Side-chain changes in an antibody Fv against a Nocardia DUF7373 family lipoprotein

This site on the Nocardia DUF7373 family lipoprotein posed a mixed chemical problem: aspartates and lysines lay among valine, isoleucine and leucine side chains. Covering such a surface strips water from charged and greasy groups alike, and the two respond very differently to burial.

Target sequence: MHGRSDLTSRLFTDTKVDAFALDDSGVYRTADAAAAARLIAGFVDQATDSFAVIDPPPGLPDAKCLKKLDDPVVIDLSADYQCYIAYDRYVGNVGASQVQDLYQQAAAQYKLLAAGH

Starting Fv: VH: EVQLQESGPSLVKPSQTLSLTCSVTGDSIDFVLYSWIRKFPGNKLEYMGYISASERTFYHPSLKSRISITRDTSKNQYYLQLNSVTTEDTATYYCASEERNVWGAGTTVTVSS VL: DIVLTQSPATLSVTPGDSVSLSCRASQSVDYLLHWYQQKSHESPRLLIKYATTLQSGIPSRFSGSGSGTDFTLSINSVETEDFGMYFCQQTNSRPQTFGGGTKLEIK

The two are predicted to dock like this:
């Protein structure tokens, strides 16, 4: 059975990745809401060795948020806390060094996605 | 409803390989990370390792030289292989998904002559 | 490995009592600390995730608190179905580790 590259290829094919490219605001565009959810699942899976899943912000139960593992073997230069936020077929990513700031940025990102679409 | 069920031998001799299967029903394993956890006599729990949806693995350092976790998505199954077992590997073995908050019923394996 | 020390090892109570179970980590695990219940001949059941988040289907008499190194599981007005083993687990650092457990038994 095929490994990670096969799963990633299937996710991107299913999401119609042409809309996947980042816009000037750093927003991913997918074919539909289901494709957006699969893209987020792919990002979370890619992060498994470097991050643990944490609770989403209370007002955004469908967001996927991550905290960098305290694991000296795996190095990741991205922010210590990250969220992926979906609005319809759009996906945003925010990062912060503290969870309180992360949740504020996630809420702000969601509002921008909803306002622009 | 997602259900996990472990299966395999209940008795394994020292130096042999322990092979267990986790069968998953009610969910596709394509996009889910699964773990193996064991409980020793005396109620000590040990996280053995995981395999991610993209088949990246993590193994407990004390087991890394003799453990293998694999999957077969066409059968919707996960597998544990533990080589060169000793009596200290006697335990109840669980498969689990933290994302789905579900554990299998567990299977007790005794390693004995 | 992060060591989780649970105390007491055994806690004998009368139904209706309120109790607290302790879990202390050898180094900070932030809030990535989870509580499980395991009754005889059953698999573990997740009660609390991320120190304080009560899981769906778990009675509201259960609650969790703490962060960093000191964590508490509280049960208000213990019921007869609550006795069994309780384990904490941390997921902040690999390998994930479990505490040694607290046995809650009816006096």
């Amino acid at each position: 059975m095929h490994g990670r590259s096969d799963l990633t290829s299937r996710l991107f094919t299913d999401t119609k990745v042409d809309a996947f490219a980042l816009d000037d605001s750093g927003v991913y565009r997918t074919a539909d809401a289901a494709a957006a959810a699969r893209l987020i699942a792919g990002f979370v899976d890619q992060a498994t060795d470097s991050f643990a899943v944490i609770d989403p912000p209370p007002g955004l139960p469908d967001a996927k948020c991550l905290k960098k593992l305290d694991d000296p073997v795996v190095i990741d230069l991205s922010a210590d806390y990250q969220c992926y936020i979906a609005y319809d077929r759009y996906v945003g990513n925010v990062g912060a060094s503290q969870v309180q700031d992360l949740y504020q940025q996630a809420a702000a990102q969601y509002k921008l996605l909803a306002a622009g679409h | 409803e997602v259900q996990l069920q472990e299966s395999g031998p209940s008795l394994v001799k020292p130096s042999q390989t322990l092979s267990l299967t986790c069968s998953v029903t009610g969910d596709s394993i394509d996009f889910v990370l699964y773990s193996w956890i064991r409980k020793f006599p005396g109620n000590k729990l040990e996280y053995m390792g995981y395999i991610s949806a993209s088949e990246r693995t993590f193994y407990h350092p004390s087991l890394k030289s003799r453990i293998s976790i694999t999957r077969d998505t066409s059968k919707n199954q996960y597998y544990l292989q533990l080589n060169s077992v000793t009596t200290e590997d006697t335990a109840t073995y669980y498969c689990a998904s933290e994302e789905r908050n579900v554990w299998g019923a567990g299977t007790t394996v005794t390693v004995s002559s | 490995d992060i060591v989780l020390t649970q105390s007491p090892a055994t806690l004998s109570v009368t139904p209706g009592d309120s109790v607290s179970l302790s879990c202390r980590a050898s180094q900070s695990v932030d809030y990535l600390l989870h509580w499980y219940q395991q009754k005889s001949h059953e698999s573990p059941r997740l009660l609390i995730k991320y120190a304080t988040t009560l899981q769906s289907g778990i009675p509201s008499r259960f609650s969790g608190s703490g962060s960093g190194t000191d964590f508490t599981l509280s049960i208000n007005s213990v019921e007869t179905e609550d006795f069994g083993m309780y384990f904490c687990q941390q997921t902040n650092s690999r390998p994930q580790t479990f505490g040694g457990g607290t046995k809650l038994e009816i006096k």

All structures and binding outcomes here were computational estimates, and none was measured. Numbering is sequential along each chain. Antibody residues are marked heavy or light, and the rest belong to the target.

In the starting model, heavy CDR-H2 met target D45, T48 and D49, while the light chain covered V53 to D55, K67, L69, D70 and Y81. Each design was built on and compared with the best so far, the baseline.

The modeled complex suggested that light P95L, in CDR-L3, tightened binding. Neither residue kept a steady contact with the target, but light Q27 gained a hydrogen bond to D70, heavy F31 settled against A41, and light R94 reached V73 while losing its salt bridge to D49. Removing proline's backbone restraint may have let the loop adjust. This became the baseline.

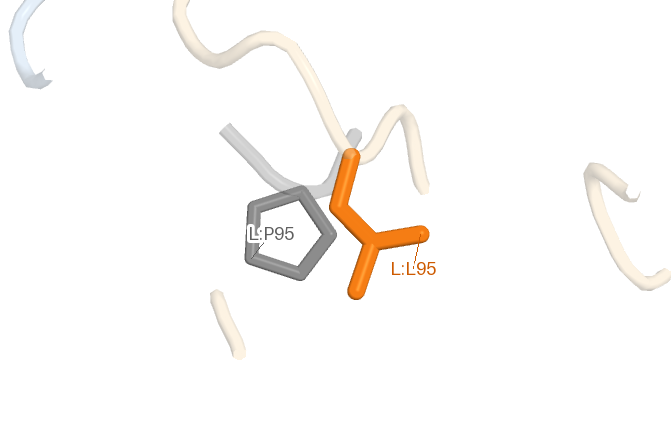
Light P95L, old side chain gray and new orange, with no target residue (blue in other close-ups) near enough to draw. Throughout, dashed lines are the polar contacts of just the one model drawn; the text counts only contacts that most of the models share.

The prediction for heavy S54K, in CDR-H2, was sharply reduced affinity. Serine had touched L7 and hydrogen-bonded to D45 through both backbone and hydroxyl, whereas lysine kept only the backbone bond and some packing on D45. Heavy L33 and heavy Y50 also lost their contacts, although light K49 gained a salt bridge to D55. A small hydroxyl apparently suited this spot better than a long cation, and the baseline stayed.

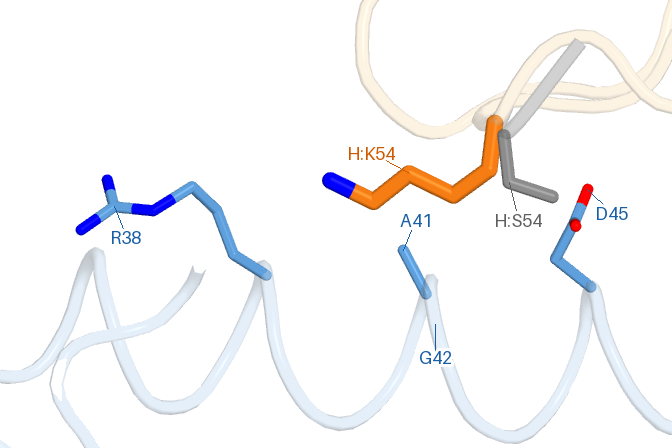
Heavy S54K near target R38, A41, G42 and D45, with the old binder laid onto the new pose.

Next came light T53Y, in CDR-L2, which was predicted to worsen binding. Threonine had hydrogen-bonded to D55, while tyrosine found no lasting partner, probably because its hydroxyl sits much farther from the backbone. Threonine was retained.

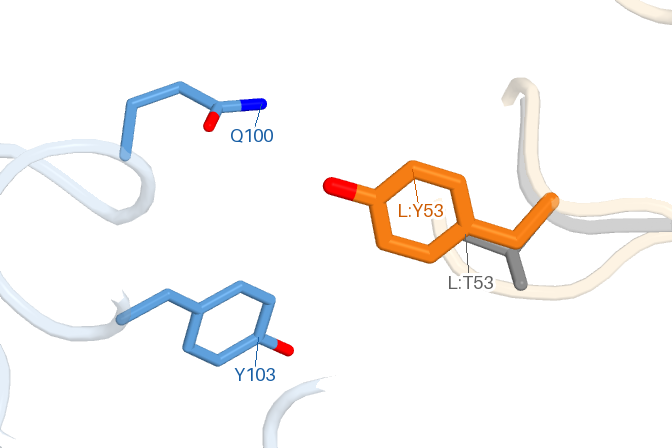
Light T53Y near target Q100 and Y103, with the old binder laid onto the new pose.

The computed verdict on light S93D, in CDR-L3, was much worse binding. Serine had only grazed L69, D70 and D71, and with aspartate the complex could not be modeled reliably. Repulsion from the two target aspartates was a plausible cause. The change was dropped.

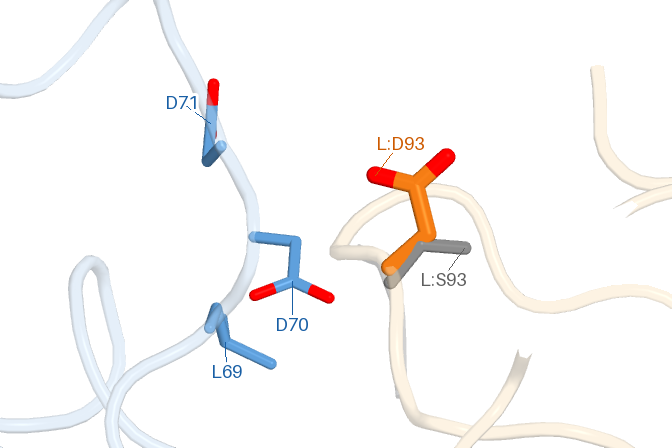
Light S93D beside target L69, D70 and D71.

Heavy A53P, in CDR-H2, was evaluated, and the predicted effect was about neutral. Proline still rested against D45 but, having no amide hydrogen, gave up alanine's backbone hydrogen bond to it. Heavy F31 also left A41. Neither loss seemed costly, but with no gain the baseline stood.

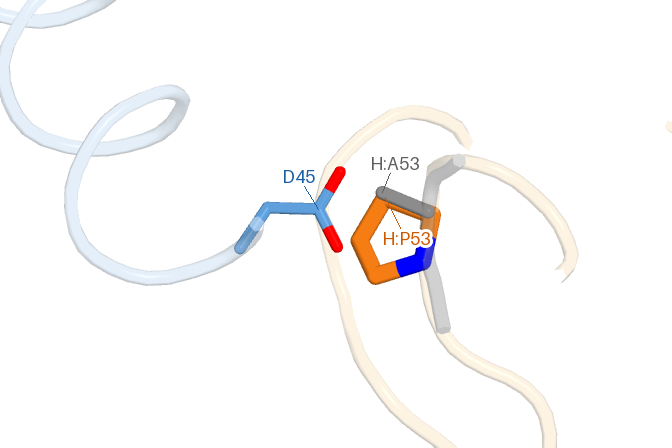
Heavy A53P beside target D45.

The model indicated that light Q27Y, in CDR-L1, loosened binding. Glutamine's hydrogen bond to D70 disappeared, and tyrosine made no stable contact in return. The flexible amide presumably reached that carboxylate more easily than a rigid ring could, and it was kept.

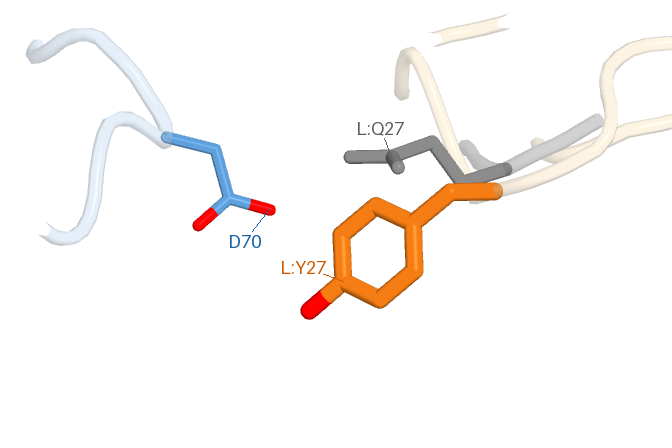
Light Q27Y beside target D70.

For heavy S54E + light D30Y, the prediction was a large loss of affinity. No trustworthy pose emerged, so only the old contacts offered clues. Glutamate put an acid where serine had bonded to D45, and tyrosine removed the CDR-L1 carboxylate that had paired with K67 and hydrogen-bonded to Y81. Either could have been responsible, and both were discarded.

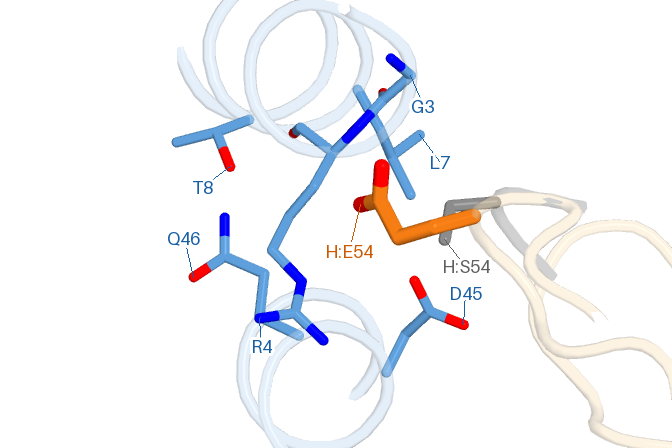
Heavy S54E laid onto the earlier pose, near target G3, R4, L7, T8, D45 and Q46.

Then came heavy S54A + light N92R, expected to weaken binding. The Fv adopted a different pose, with alanine against A41 instead of bonded to D45. In CDR-L3, asparagine's hydrogen bond to K67 and its backbone pairing with D70 gave way to arginine lying against L69. Losing polar anchors on both chains probably mattered, though their shares could not be separated. The baseline held.

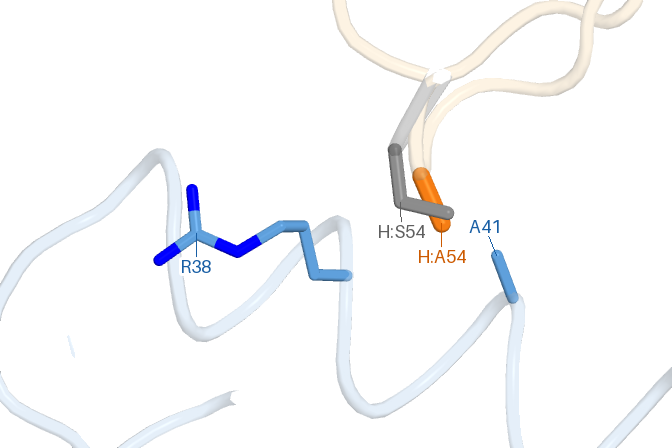
Heavy S54A near target R38 and A41, with the old binder laid onto the new pose.

The computed verdict on heavy Y50F + light L32F was far worse binding, without a dependable pose. Heavy Y50, in CDR-H2, had leaned on T48 and hydrogen-bonded to D49, a bond phenylalanine cannot make. Light L32, in CDR-L1, had fitted against I54 and K67, where a ring may have been too bulky. Neither explanation was tested alone, and neither change was kept.

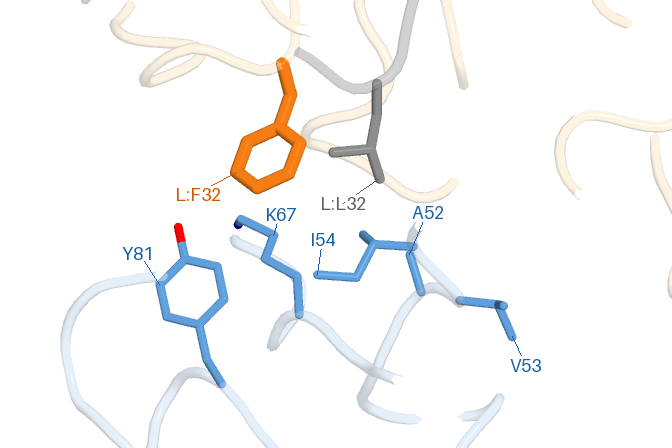
Light L32F among target A52, V53, I54, K67 and Y81.

When light T91D, in CDR-L3, was evaluated, the predicted effect was unfavorable. Both side chains merely brushed A52 and L69, and the one lost contact, heavy F31 on A41, had vanished earlier without evident cost. The contacts therefore did not explain the result, although placing an unpaired charge near nonpolar groups could have contributed. Threonine stayed.

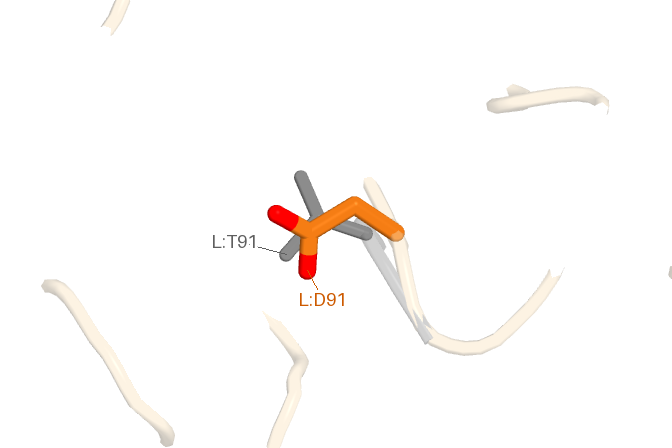
Light T91D, with no target residue close enough to draw.

Modeling suggested that light Y50F, in CDR-L2, strengthened binding. The ring remained against I54 and D55 but lost its packing on V53 and the hydrogen bond to that residue's backbone. No new contact accounted for the gain; perhaps the hydroxyl had cost more to pull out of water than its bond repaid. The change joined light P95L in the baseline.

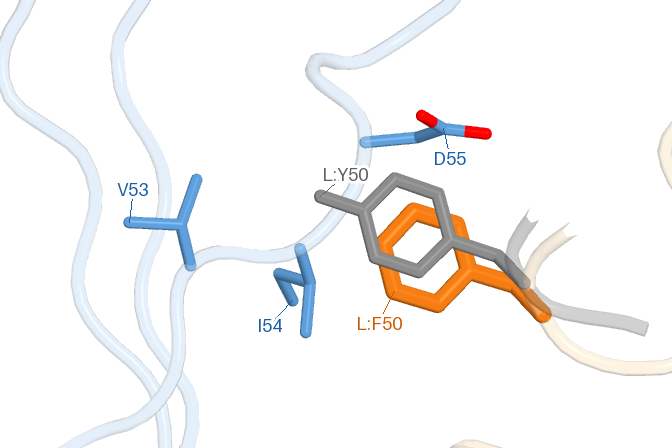
Light Y50F beside target V53, I54 and D55.

Heavy L33P + light Y31F was predicted to enhance affinity. In CDR-L1, tyrosine had by then only skimmed V99, whereas phenylalanine nestled against I54, Y81 and V99. In CDR-H1, proline retained little of leucine's contact with T48. Heavy E99 traded a salt bridge with K64 for packing on V53, and heavy S52 lost a hydrogen bond to D45. Better nonpolar burial was an attractive explanation, but neither change was isolated. Both entered the baseline.

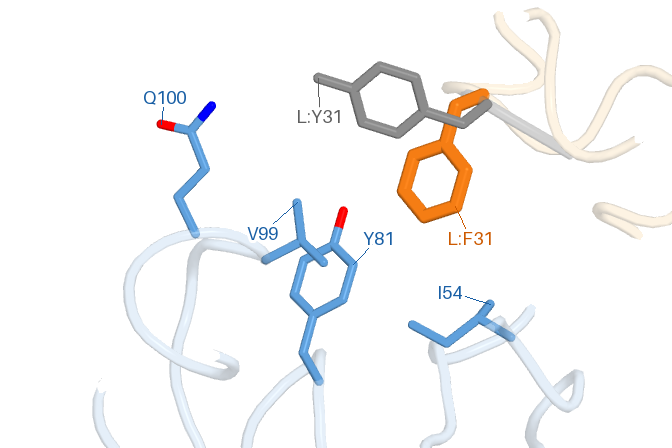
Light Y31F among target I54, Y81, V99 and Q100.

Next was heavy E98S, in CDR-H3, which left predicted binding about the same. Neither residue engaged the target consistently, which fit the flat result. Heavy P33 gained packing on T48 to no clear benefit, and the change was not carried forward.

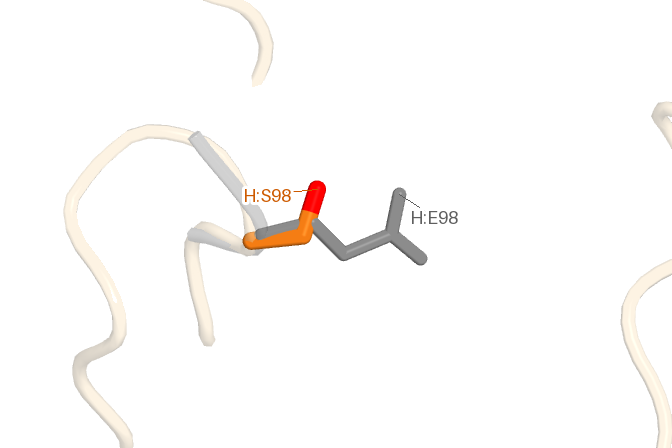
Heavy E98S, with no target residue close enough to draw.

The verdict on light D30N + light F50I was much weaker modeled binding. Asparagine still touched K67 but lacked both the salt bridge and the hydrogen bond to Y81, while isoleucine reached D55 but not I54. New heavy-chain contacts with R38 and Q46 did not compensate. The missing charge, the missing ring or both could have been to blame, and the pair was dropped.

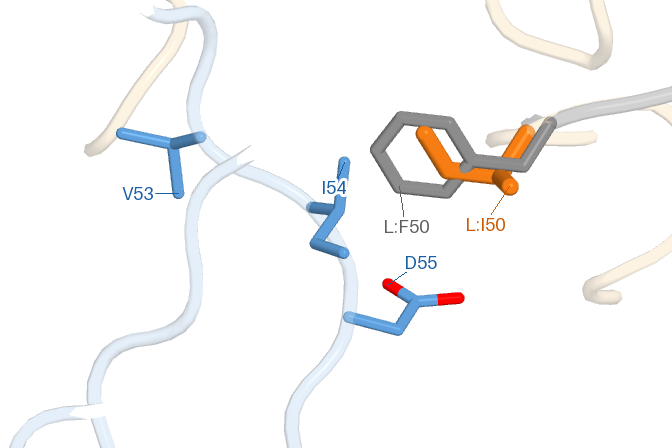
Light F50I beside target V53, I54 and D55.

Heavy S52G + light F31L was assessed, and the computed call was strongly unfavorable. Glycine, in CDR-H2, lost serine's packing on T48 and hardly reached D45. Leucine held none of the ring's contacts with I54, Y81 and V99. Other light residues gained contacts along V53 to D55, but a looser heavy loop or an underfilled nonpolar patch may have outweighed them. The baseline was unchanged.

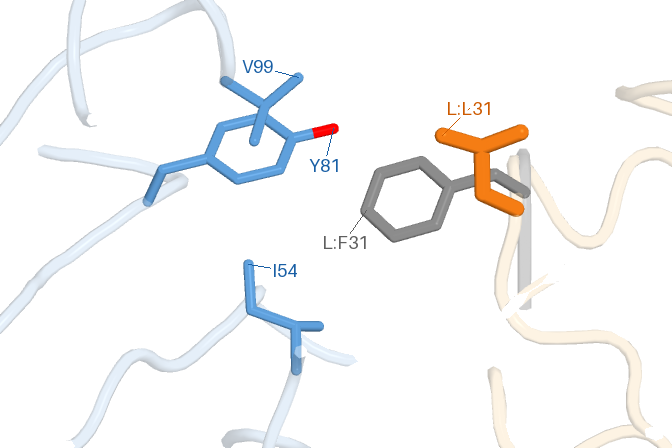
Light F31L among target I54, Y81 and V99.

The modeled complex suggested that light L32Q loosened binding. Glutamine exchanged leucine's packing on K67 for a hydrogen bond to the V53 backbone, and nearby light D30 lost its bond to Y81. Contacts gained elsewhere, including light T53 with D55, did not offset this. Leucine may have helped organize the region around K67, and it was retained.

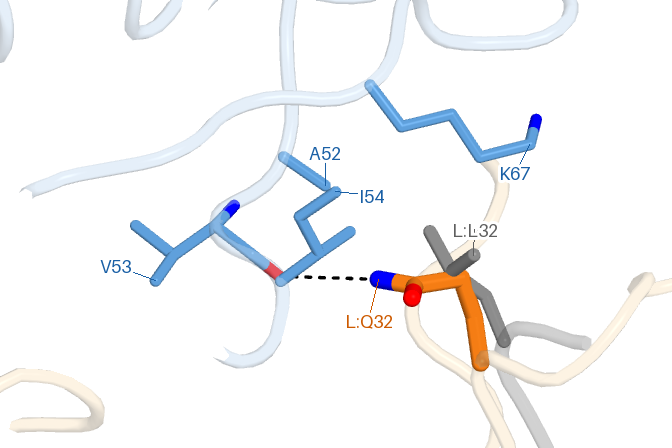
Light L32Q among target A52, V53, I54 and K67.

The best design overall was heavy L33P + light Y31F + light Y50F + light P95L, with a confidently modeled interface and far better predicted binding than the start.

Final Fv: VH: EVQLQESGPSLVKPSQTLSLTCSVTGDSIDFVPYSWIRKFPGNKLEYMGYISASERTFYHPSLKSRISITRDTSKNQYYLQLNSVTTEDTATYYCASEERNVWGAGTTVTVSS VL: DIVLTQSPATLSVTPGDSVSLSCRASQSVDFLLHWYQQKSHESPRLLIKFATTLQSGIPSRFSGSGSGTDFTLSINSVETEDFGMYFCQQTNSRLQTFGGGTKLEIK

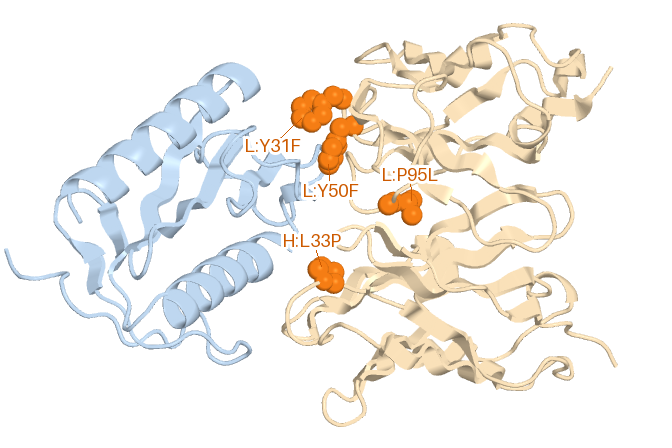
The whole final complex, target pale blue and binder pale orange, with side chains that differ from the start as orange spheres.

For this target, the predictions favored closely matched polar partners at the charged residues. On the heavy side, that meant the small hydroxyl of heavy S54 at D45, the phenol of heavy Y50 at D49, and the positive charge of heavy R56 bridging both. On the light side, it meant acidic light D30 and the amide of light N92 at K67, with light Q27 bonding to D70 and light R94 pairing with D71. Of these, only heavy S54 and light Q27 were tested singly, and the two arginines were never varied.

Around I54, Y81 and V99, the predictions favored phenylalanine at light 31 and light 50, supported by leucine at light 32. Designs with aliphatic replacements for either ring fared far worse, though each carried a second change. Leucine was also preferred to proline at light 95, apparently indirectly. The models argued against acids at light 91 and light 93, tyrosine in place of the shorter polar groups at light 27 and light 53, and lysine at heavy 54, even with an opposite charge next door.